A surface that mixes charged side chains, exposed backbone and aromatic rings poses an awkward chemical problem. A binder has to cover the nonpolar patches while supplying partners for the polar groups it takes away from water. Here that surface belongs to a Phobosvirus tail assembly protein, possibly a single domain of it, and the binder is an antibody Fv. All structures and binding effects are computed rather than measured, and they may be mistaken.

Target sequence: MTDNLEGVKVTVSDARAAGFCAAGMVKYLKDRGLSYRTLRDEGFDAAHLASFGDANFDKAVEVAVARTTAAQGADQ

Starting Fv: VH: QVQLQQSGPELVRPGVSVKISCKGSGYTLTNDNIHWVKQSHAESLEWIGVIDAADGDTNYNQKFKDKATMTVDISSSTAYLELARLTSEDSAIYYCARSPPWKPIFDYWGQGTLVTVSS VL: DIVMTQTPKFLLVSAGDKVTITCKASQSVGKALTWYQQKPGQSPKLLIYYVSTRHTGVPDRFTGSGYGTDFTFTISTVQAEDLAVYFCQQIFTATRTFGGGTKVEIK

Folding the sequences together gives this model.
Amino acid sequence: MTDNLEGVKVTVSDARAAGFCAAGMVKYLKDRGLSYRTLRDEGFDAAHLASFGDANFDKAVEVAVARTTAAQGADQ
Amino acid sequence: QVQLQQSGPELVRPGVSVKISCKGSGYTLTNDNIHWVKQSHAESLEWIGVIDAADGDTNYNQKFKDKATMTVDISSSTAYLELARLTSEDSAIYYCARSPPWKPIFDYWGQGTLVTVSS
Amino acid sequence: DIVMTQTPKFLLVSAGDKVTITCKASQSVGKALTWYQQKPGQSPKLLIYYVSTRHTGVPDRFTGSGYGTDFTFTISTVQAEDLAVYFCQQIFTATRTFGGGTKVEIK
């Protein structure tokens, strides 16, 4: 089975596009061992965010996968 | 390649503090999270905490918040764990481990530092 | 804190046997579960993360499965070099927690 998450990072732009609210984002991330600085500057491994089984992270992962898939299609 | 070299064994008396070092090489420390793990015996691993090498931000296991202090010196690529007011319960092997900030796995570990607290 | 209960504590097996180790979380950790191997006198070594993803260089005889609270680690055909203590670890919460370990010995 091809894992669409391999090599995909979820960025702050992906999270915002998925409807992530800034007001609670820092604490929400920190409670899960995630830094907002990392989201802003690097992104998180999509598979890690998906591993939580969290609806908000899953939406952000979907945005990142769609963005990455579109970019890969353009390279073909 | 990424390597973590820890300072040597410590034999100390109760009530003393000890400071363990963990020196990174083969990469820029500022792009890592450095975790500390206590191993009291072969089947007991406890997470102490993590320090973000980029800004010194820490997150401690509540069990260790009054025992352990984590710091980092970026210029020397060295992370430190200080253990205060040692007791016999602090005798253990202490590991540093790195994780990338985007993927919370401990993919590289130091060799461990044995701390022995004897009366 | 999430308690990780690992069974069995000890296995004595023959080379070629299948080894099965279970790890149970006190609350759901989704797929945020990792397996480490610690050979005698060595530091822990990452084997599997996100339940079933093998780290680079890990042989395919090491597999993992599960979701939520119940996880299984398997060595399909154990070899002498697999003598070690195996640990699960949850990475769901900021405070990481490990299972109590499973010592695998080869007779």

Numbering runs sequentially along each chain. Binder residues carry the label VH or VL, and unlabelled residues belong to the target. At the start, VH faces Arg37, Thr38 and the stretch from Glu42 to His48, while VL meets Asp31 and the stretch from Asp45 to Phe52. Each variant is made from the best design so far, called the reference, and is compared with it.

The first variant changes VH Asp55 to Pro and VL Gly30 to Asp. The aspartate forms a salt bridge with Arg37, and the glycine grazes Ser51 and Phe52. Predicted affinity is about the same, so the reference stays. VH Pro55 rests against Arg37, while VL Asp30 contacts Ser51 and Phe52 and hydrogen-bonds to the Gly53 backbone. These gains may offset the lost charge pair.

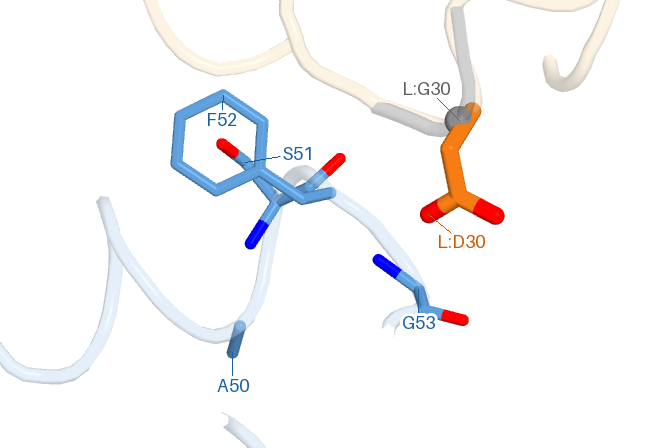
VL Gly30 to Asp beside Ser51, Phe52 and Gly53, with the old side chain gray, the new one orange and target residues blue, as in all close-ups. These views use one predicted model apiece and draw its polar contacts as dashes; a bond that most other predictions lack is treated as absent in the text.

Next come VH Pro100 to Ala and VL Thr93 to Ser. The proline has no steady target contact, and the threonine only brushes Asp31 and Arg32. The modelled interaction gets stronger, and this becomes the reference. Neither new residue gains a contact, but VL Ile91 now lies against His48. The CDR3 loops may settle differently, though neither replacement can be credited alone.

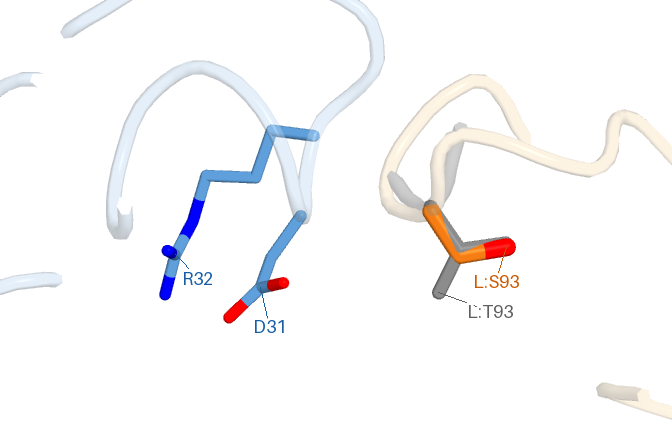
VL Thr93 to Ser near Asp31 and Arg32.

VL Phe92 to Pro replaces a ring that leans on Phe52. Predicted affinity is much lower, and the variant is dropped. No reliable pose emerges. Proline offers less surface and restricts the backbone, either of which could matter in this setting.

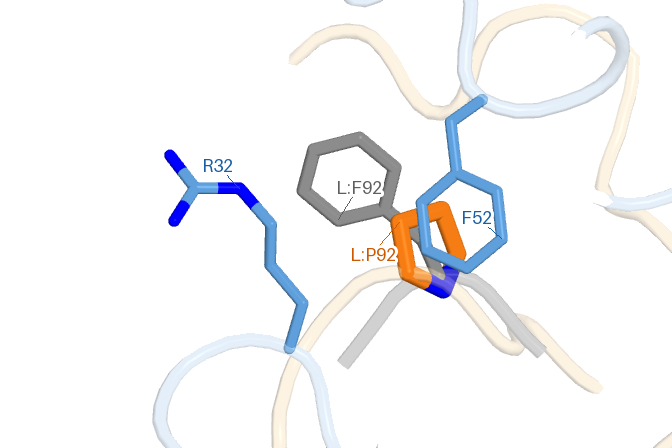
VL Phe92 to Pro with Arg32 and Phe52.

Another variant pairs VL Phe92 to Pro, at that same Phe52 contact, with VH Ala53 to Pro, at a position with no lasting target contact. The modelled interaction gets far weaker, and the reference stands. The placement is again uncertain, so the added proline provides no evident compensation.

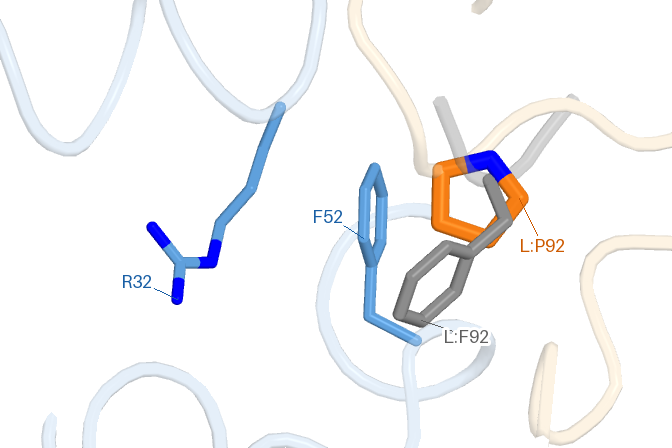
VL Phe92 to Pro beside Arg32 and Phe52.

VL Phe92 to Pro is then combined with VH Phe106 to Met and VL His55 to Phe. Of the old residues, only VL Phe92 steadily touches the target, at Phe52. Predicted affinity is higher, and all three replacements are carried forward. VL Pro92 keeps the Phe52 contact, while its two companions remain off the target. VH Pro104 gains Leu34, VH Ile105 gains His48 and VL Ala32 gains Ser51, while VH Lys103 and VL Tyr50 let go of Asp45. One or both companions probably reposition the loops so that proline fits. A replacement's effect can depend on its context.

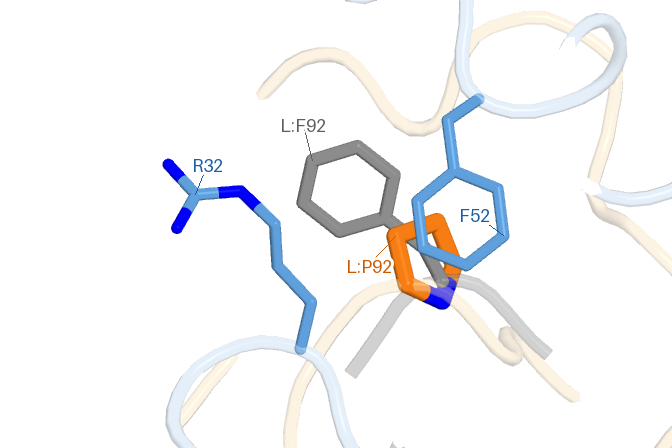
VL Phe92 to Pro, shown with Arg32 and Phe52.

VH Asn31 to Asp comes with VH Ile105 to Met. The asparagine skims Glu42, and the isoleucine sits against His48. The modelled interaction gets much weaker, so neither is kept. Without a dependable pose the cause is open: aspartate might repel Glu42, or flexible methionine might support His48 less well.

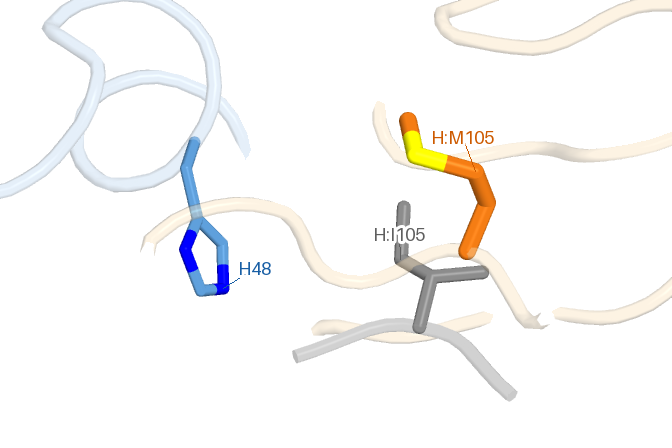
VH Ile105 to Met next to His48.

VL Val51 to Ala trims a CDR-L2 side chain that makes no steady target contact. Predicted affinity rises, giving a new reference. Alanine also stays off the target, but VH Asn31 gains a hydrogen bond to Arg37 and VL Ile91 leaves His48. The effect is presumably indirect, perhaps through the neighbouring VL Tyr50; the contacts do not settle it.

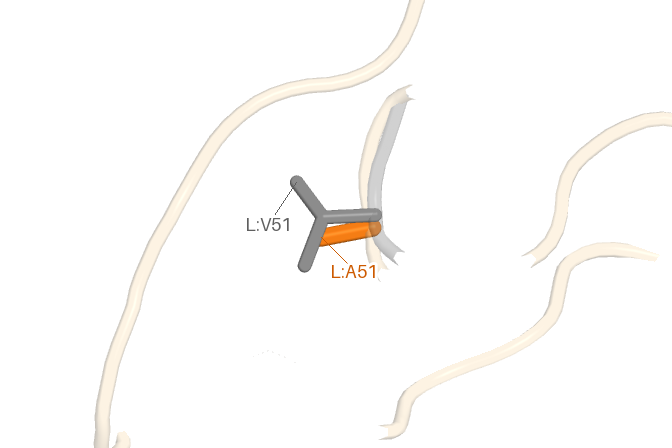
VL Val51 to Ala, with no target residue close enough to draw.

VH Ile105 to Asn puts an amide in place of the hydrocarbon touching His48. The modelled interaction gets weaker, and isoleucine stays. Asparagine makes no steady contact, and VL Tyr50 loses a hydrogen bond to His48. VH Asp57 and VH Thr58 pick up Lys30, but apparently cannot make up for poorer support of the histidine.

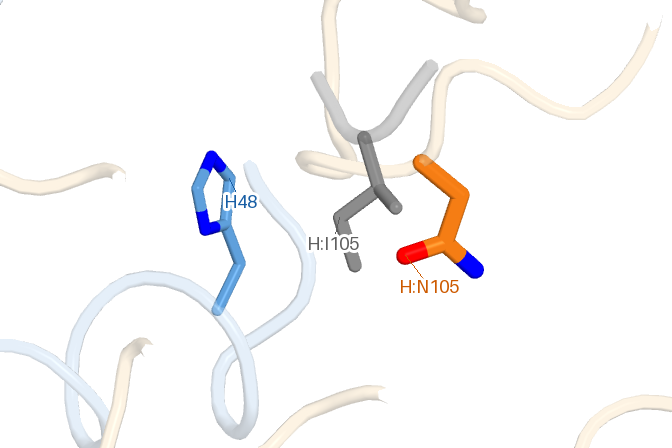
VH Ile105 to Asn beside His48.

The next replacements are VH Asn59 to Asp, VL Gly30 to Lys and VL Ser93 to Pro. The asparagine hydrogen-bonds to Lys30, the glycine lies at the fringe of Ser51 to Gly53, and the serine at that of Asp31 to Gly33. Predicted affinity is far lower, and the set is discarded. The complex cannot be placed with confidence. Added bulk or a constrained CDR-L3 could be responsible, but no replacement is isolated.

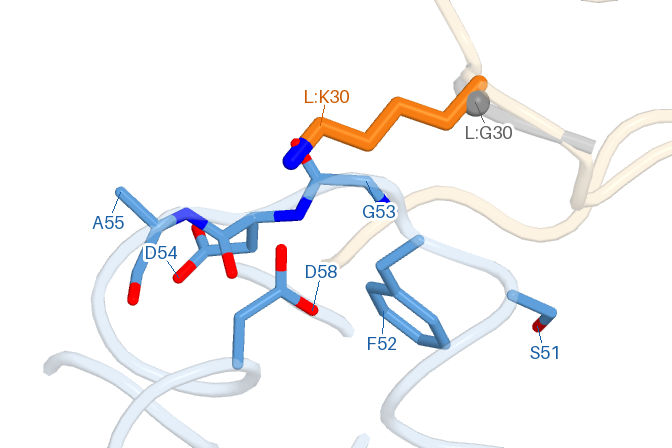
VL Gly30 to Lys laid onto the reference pose, near Ser51, Phe52, Gly53 and Asp54.

VH Gly56 to Arg adds a long, charged side chain where glycine has no regular target contact. Predicted affinity is essentially unchanged, and glycine is retained. The arginine finds no partner either, probably remaining in solvent. A salt bridge from VH Asp57 to Lys30 appears without evident benefit.

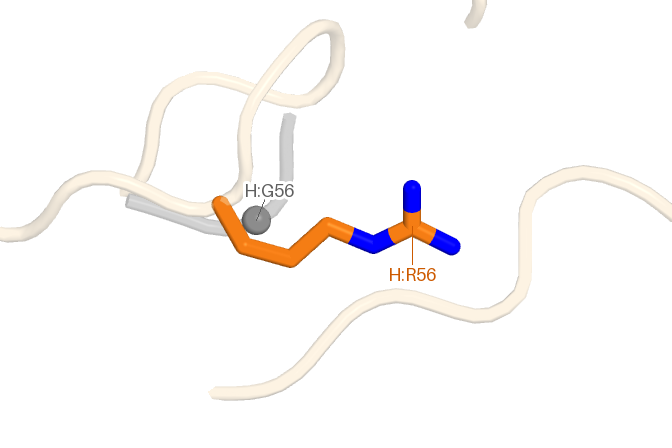
VH Gly56 to Arg, with no target residue in drawing range.

VH Thr58 to Ser removes a methyl group from a residue that just reaches Lys30. The modelled interaction holds level, as does the reference. Serine makes the same glancing contact, suggesting that the methyl contributes little.

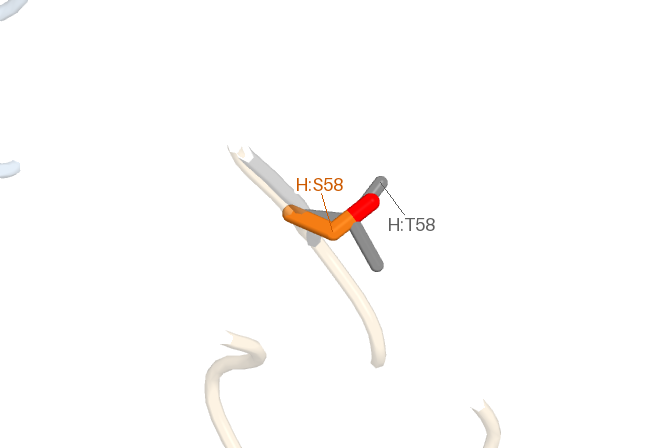
VH Thr58 to Ser, with no target residue near enough to show.

A VL variant combines Tyr50 to Arg, Ser93 to Gly and Ala94 to Pro. The tyrosine covers Ala47, His48 and Ser51, hydrogen-bonding to both the side chain and backbone of His48. The serine grazes Asp31 to Gly33, and the alanine bonds to Asp31 backbone to backbone. Predicted affinity falls steeply, and the variant is set aside. VL Arg50 and VH Ile105 both lose His48, and VL Gly93 merely brushes Arg32. VL Pro94, lacking an amide hydrogen, no longer bonds to Asp31. Either site could explain the fall, which new polar contacts to Lys30 and Ser35 do not prevent.

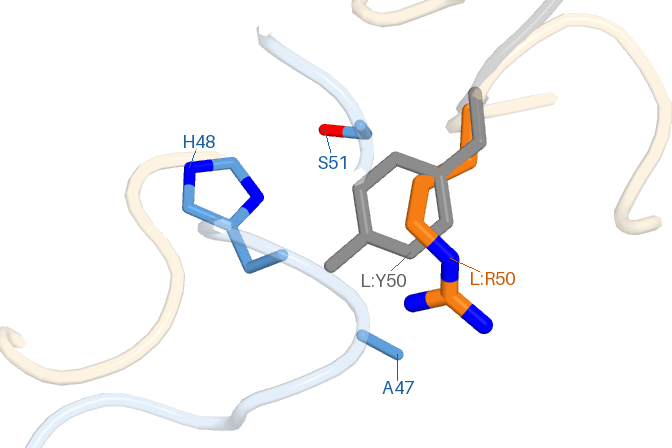
VL Tyr50 to Arg with Ala47, His48 and Ser51.

VL Ala32 to Phe enlarges a residue that nestles against Ser51 and Phe52 and shares a backbone hydrogen bond with Ser51. The modelled interaction gets much weaker, so alanine remains. No trustworthy pose is found. Where two backbones approach this closely, there is probably no room for a phenyl ring.

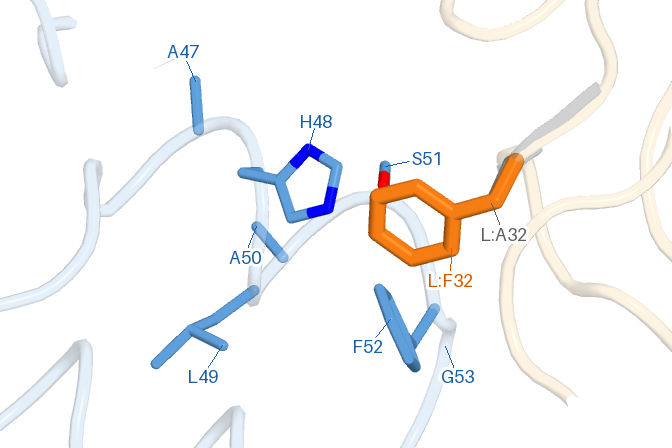
VL Ala32 to Phe laid onto the reference pose, against the stretch from Ala47 to Gly53.

Aromatics enter together in VH Asn31 to Tyr, VH Thr58 to Trp and VL Pro92 to Tyr. The old residues respectively hydrogen-bond to Arg37 and Glu42, brush Lys30, and touch Phe52. Predicted affinity stays about level, and the reference is kept. VL Tyr92 contacts Phe52 and hydrogen-bonds to Arg32, while neither VH ring engages the target. VH Lys103 regains Asp45, but VH Asn59 loses Lys30 and VH Ile105 loses His48. Gains and losses may cancel.

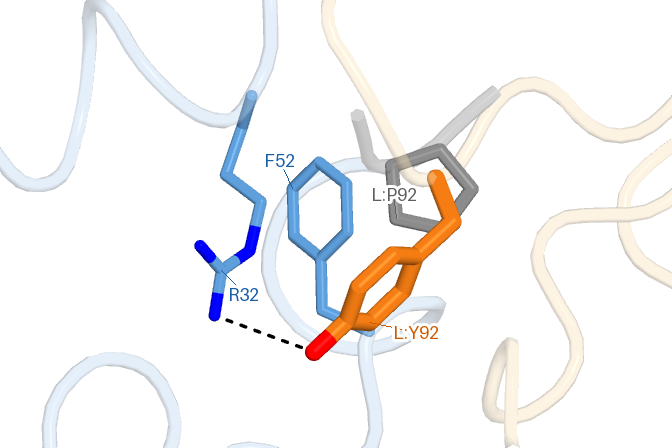
VL Pro92 to Tyr beside Arg32 and Phe52.

VL Tyr50 to Gln, on its own, swaps the ring that covers and hydrogen-bonds to His48 for a flexible amide. Predicted affinity is far lower, and tyrosine stays. Glutamine still reaches Ala47 and Ser51, but it and VH Ile105 miss His48, while VH gains contacts to Lys30. Polarity alone seems insufficient: the ring probably provides a flat surface and holds the hydroxyl in position.

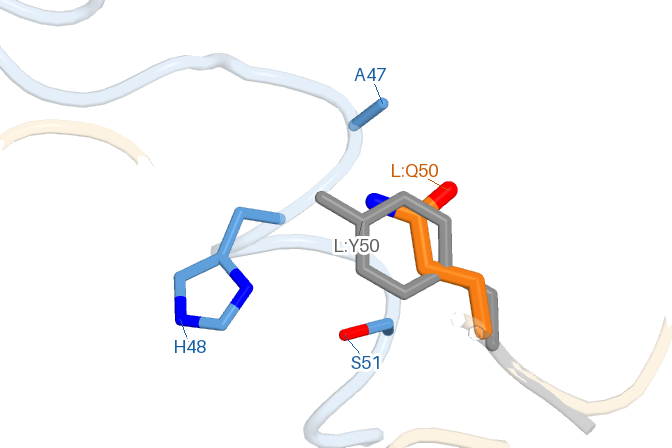
VL Tyr50 to Gln with Ala47, His48 and Ser51.

VL Lys31 to Arg alters a residue that touches Ser51 and bonds to it backbone to backbone. The modelled interaction is much the same, so lysine is kept. Arginine preserves both interactions, although VH Asn31 loses its bond to Arg37. A main-chain bond plausibly cares little which long, basic side chain is attached.

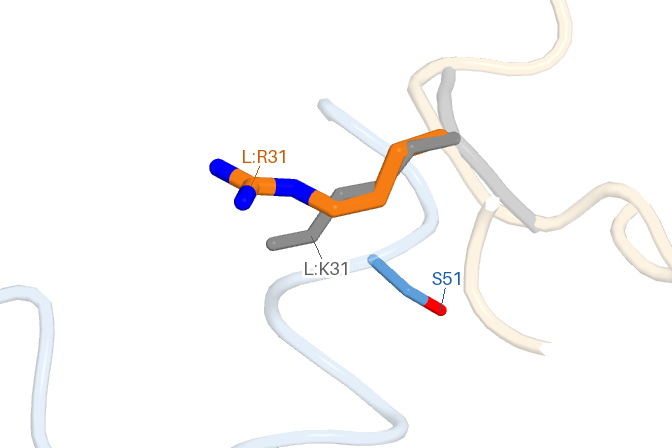
VL Lys31 to Arg next to Ser51.

VL Tyr50 to Pro places a small aliphatic ring at the contact with Ala47, His48 and Ser51. The modelled interaction weakens greatly, and the replacement is rejected. Proline reaches only Ser51, and VH rearranges its contacts around Lys30, Ser35, Arg37 and Glu42. As with arginine and glutamine, losing His48 is the likely cost.

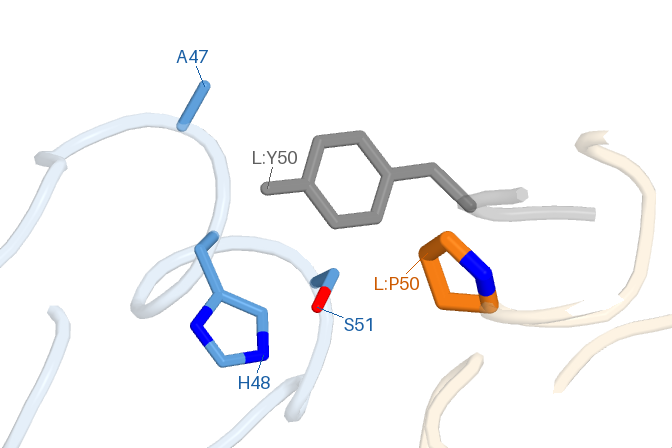
VL Tyr50 to Pro with Ala47, His48 and Ser51.

VH Asp52 to Ala removes a carboxylate that forms a salt bridge with Arg37. Predicted affinity is lower, and aspartate is retained. Alanine has no steady target contact, which suggests that this charge pair does useful work.

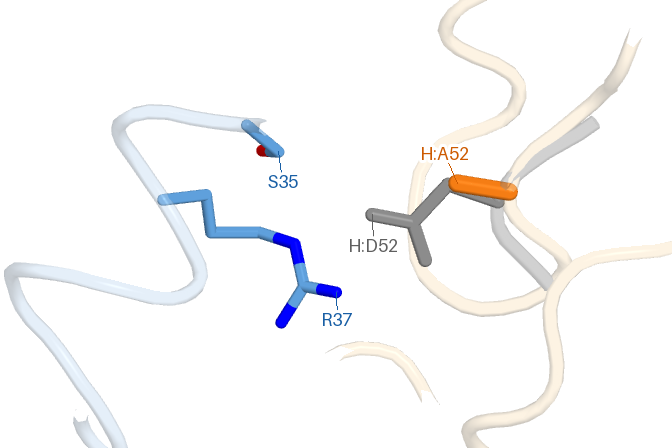
VH Asp52 to Ala near Ser35 and Arg37.

The best design is therefore the reference established by VL Val51 to Ala. It also carries VH Ala100 and Met106, and VL Phe55, Pro92 and Ser93. Its predicted affinity is far higher than the start's and its modelled interface is confident, although among the replaced residues only VL Pro92 makes a firm target contact.

Final Fv: VH: QVQLQQSGPELVRPGVSVKISCKGSGYTLTNDNIHWVKQSHAESLEWIGVIDAADGDTNYNQKFKDKATMTVDISSSTAYLELARLTSEDSAIYYCARSAPWKPIMDYWGQGTLVTVSS VL: DIVMTQTPKFLLVSAGDKVTITCKASQSVGKALTWYQQKPGQSPKLLIYYASTRFTGVPDRFTGSGYGTDFTFTISTVQAEDLAVYFCQQIPSATRTFGGGTKVEIK

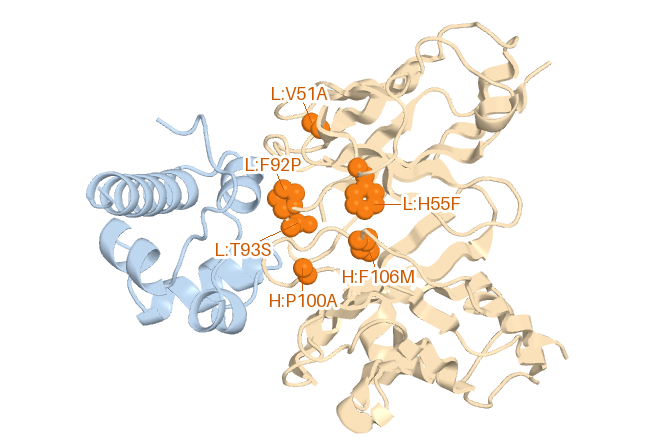
The whole final complex, with the target pale blue, the binder pale orange and side chains that differ from the start as orange spheres.

The predictions favor a binder that surrounds His48, with tyrosine at VL 50 and nonpolar support from VH Ile105 and Pro104. They favor a small side chain at VL 32 against Ser51 and Phe52, and a carboxylate at VH 52 facing Arg37. VL 92 covers Phe52 with an aromatic ring or, in a suitable context, proline. Backbone bonds from VL 31 and 32 to Ser51 and from VL 94 to Asp31 complete the VL side. VH Trp102 lies against Lys9, Glu42 and Phe44 at both start and finish, though no variant tests it.

The changes to avoid are those that strip the ring from VL 50, crowd VL 32, put an amide at VH 105 or remove the charge at VH 52. Extra contacts to Lys30 bring no clear predicted gain, whereas modest replacements just behind the contacting residues are worth exploring.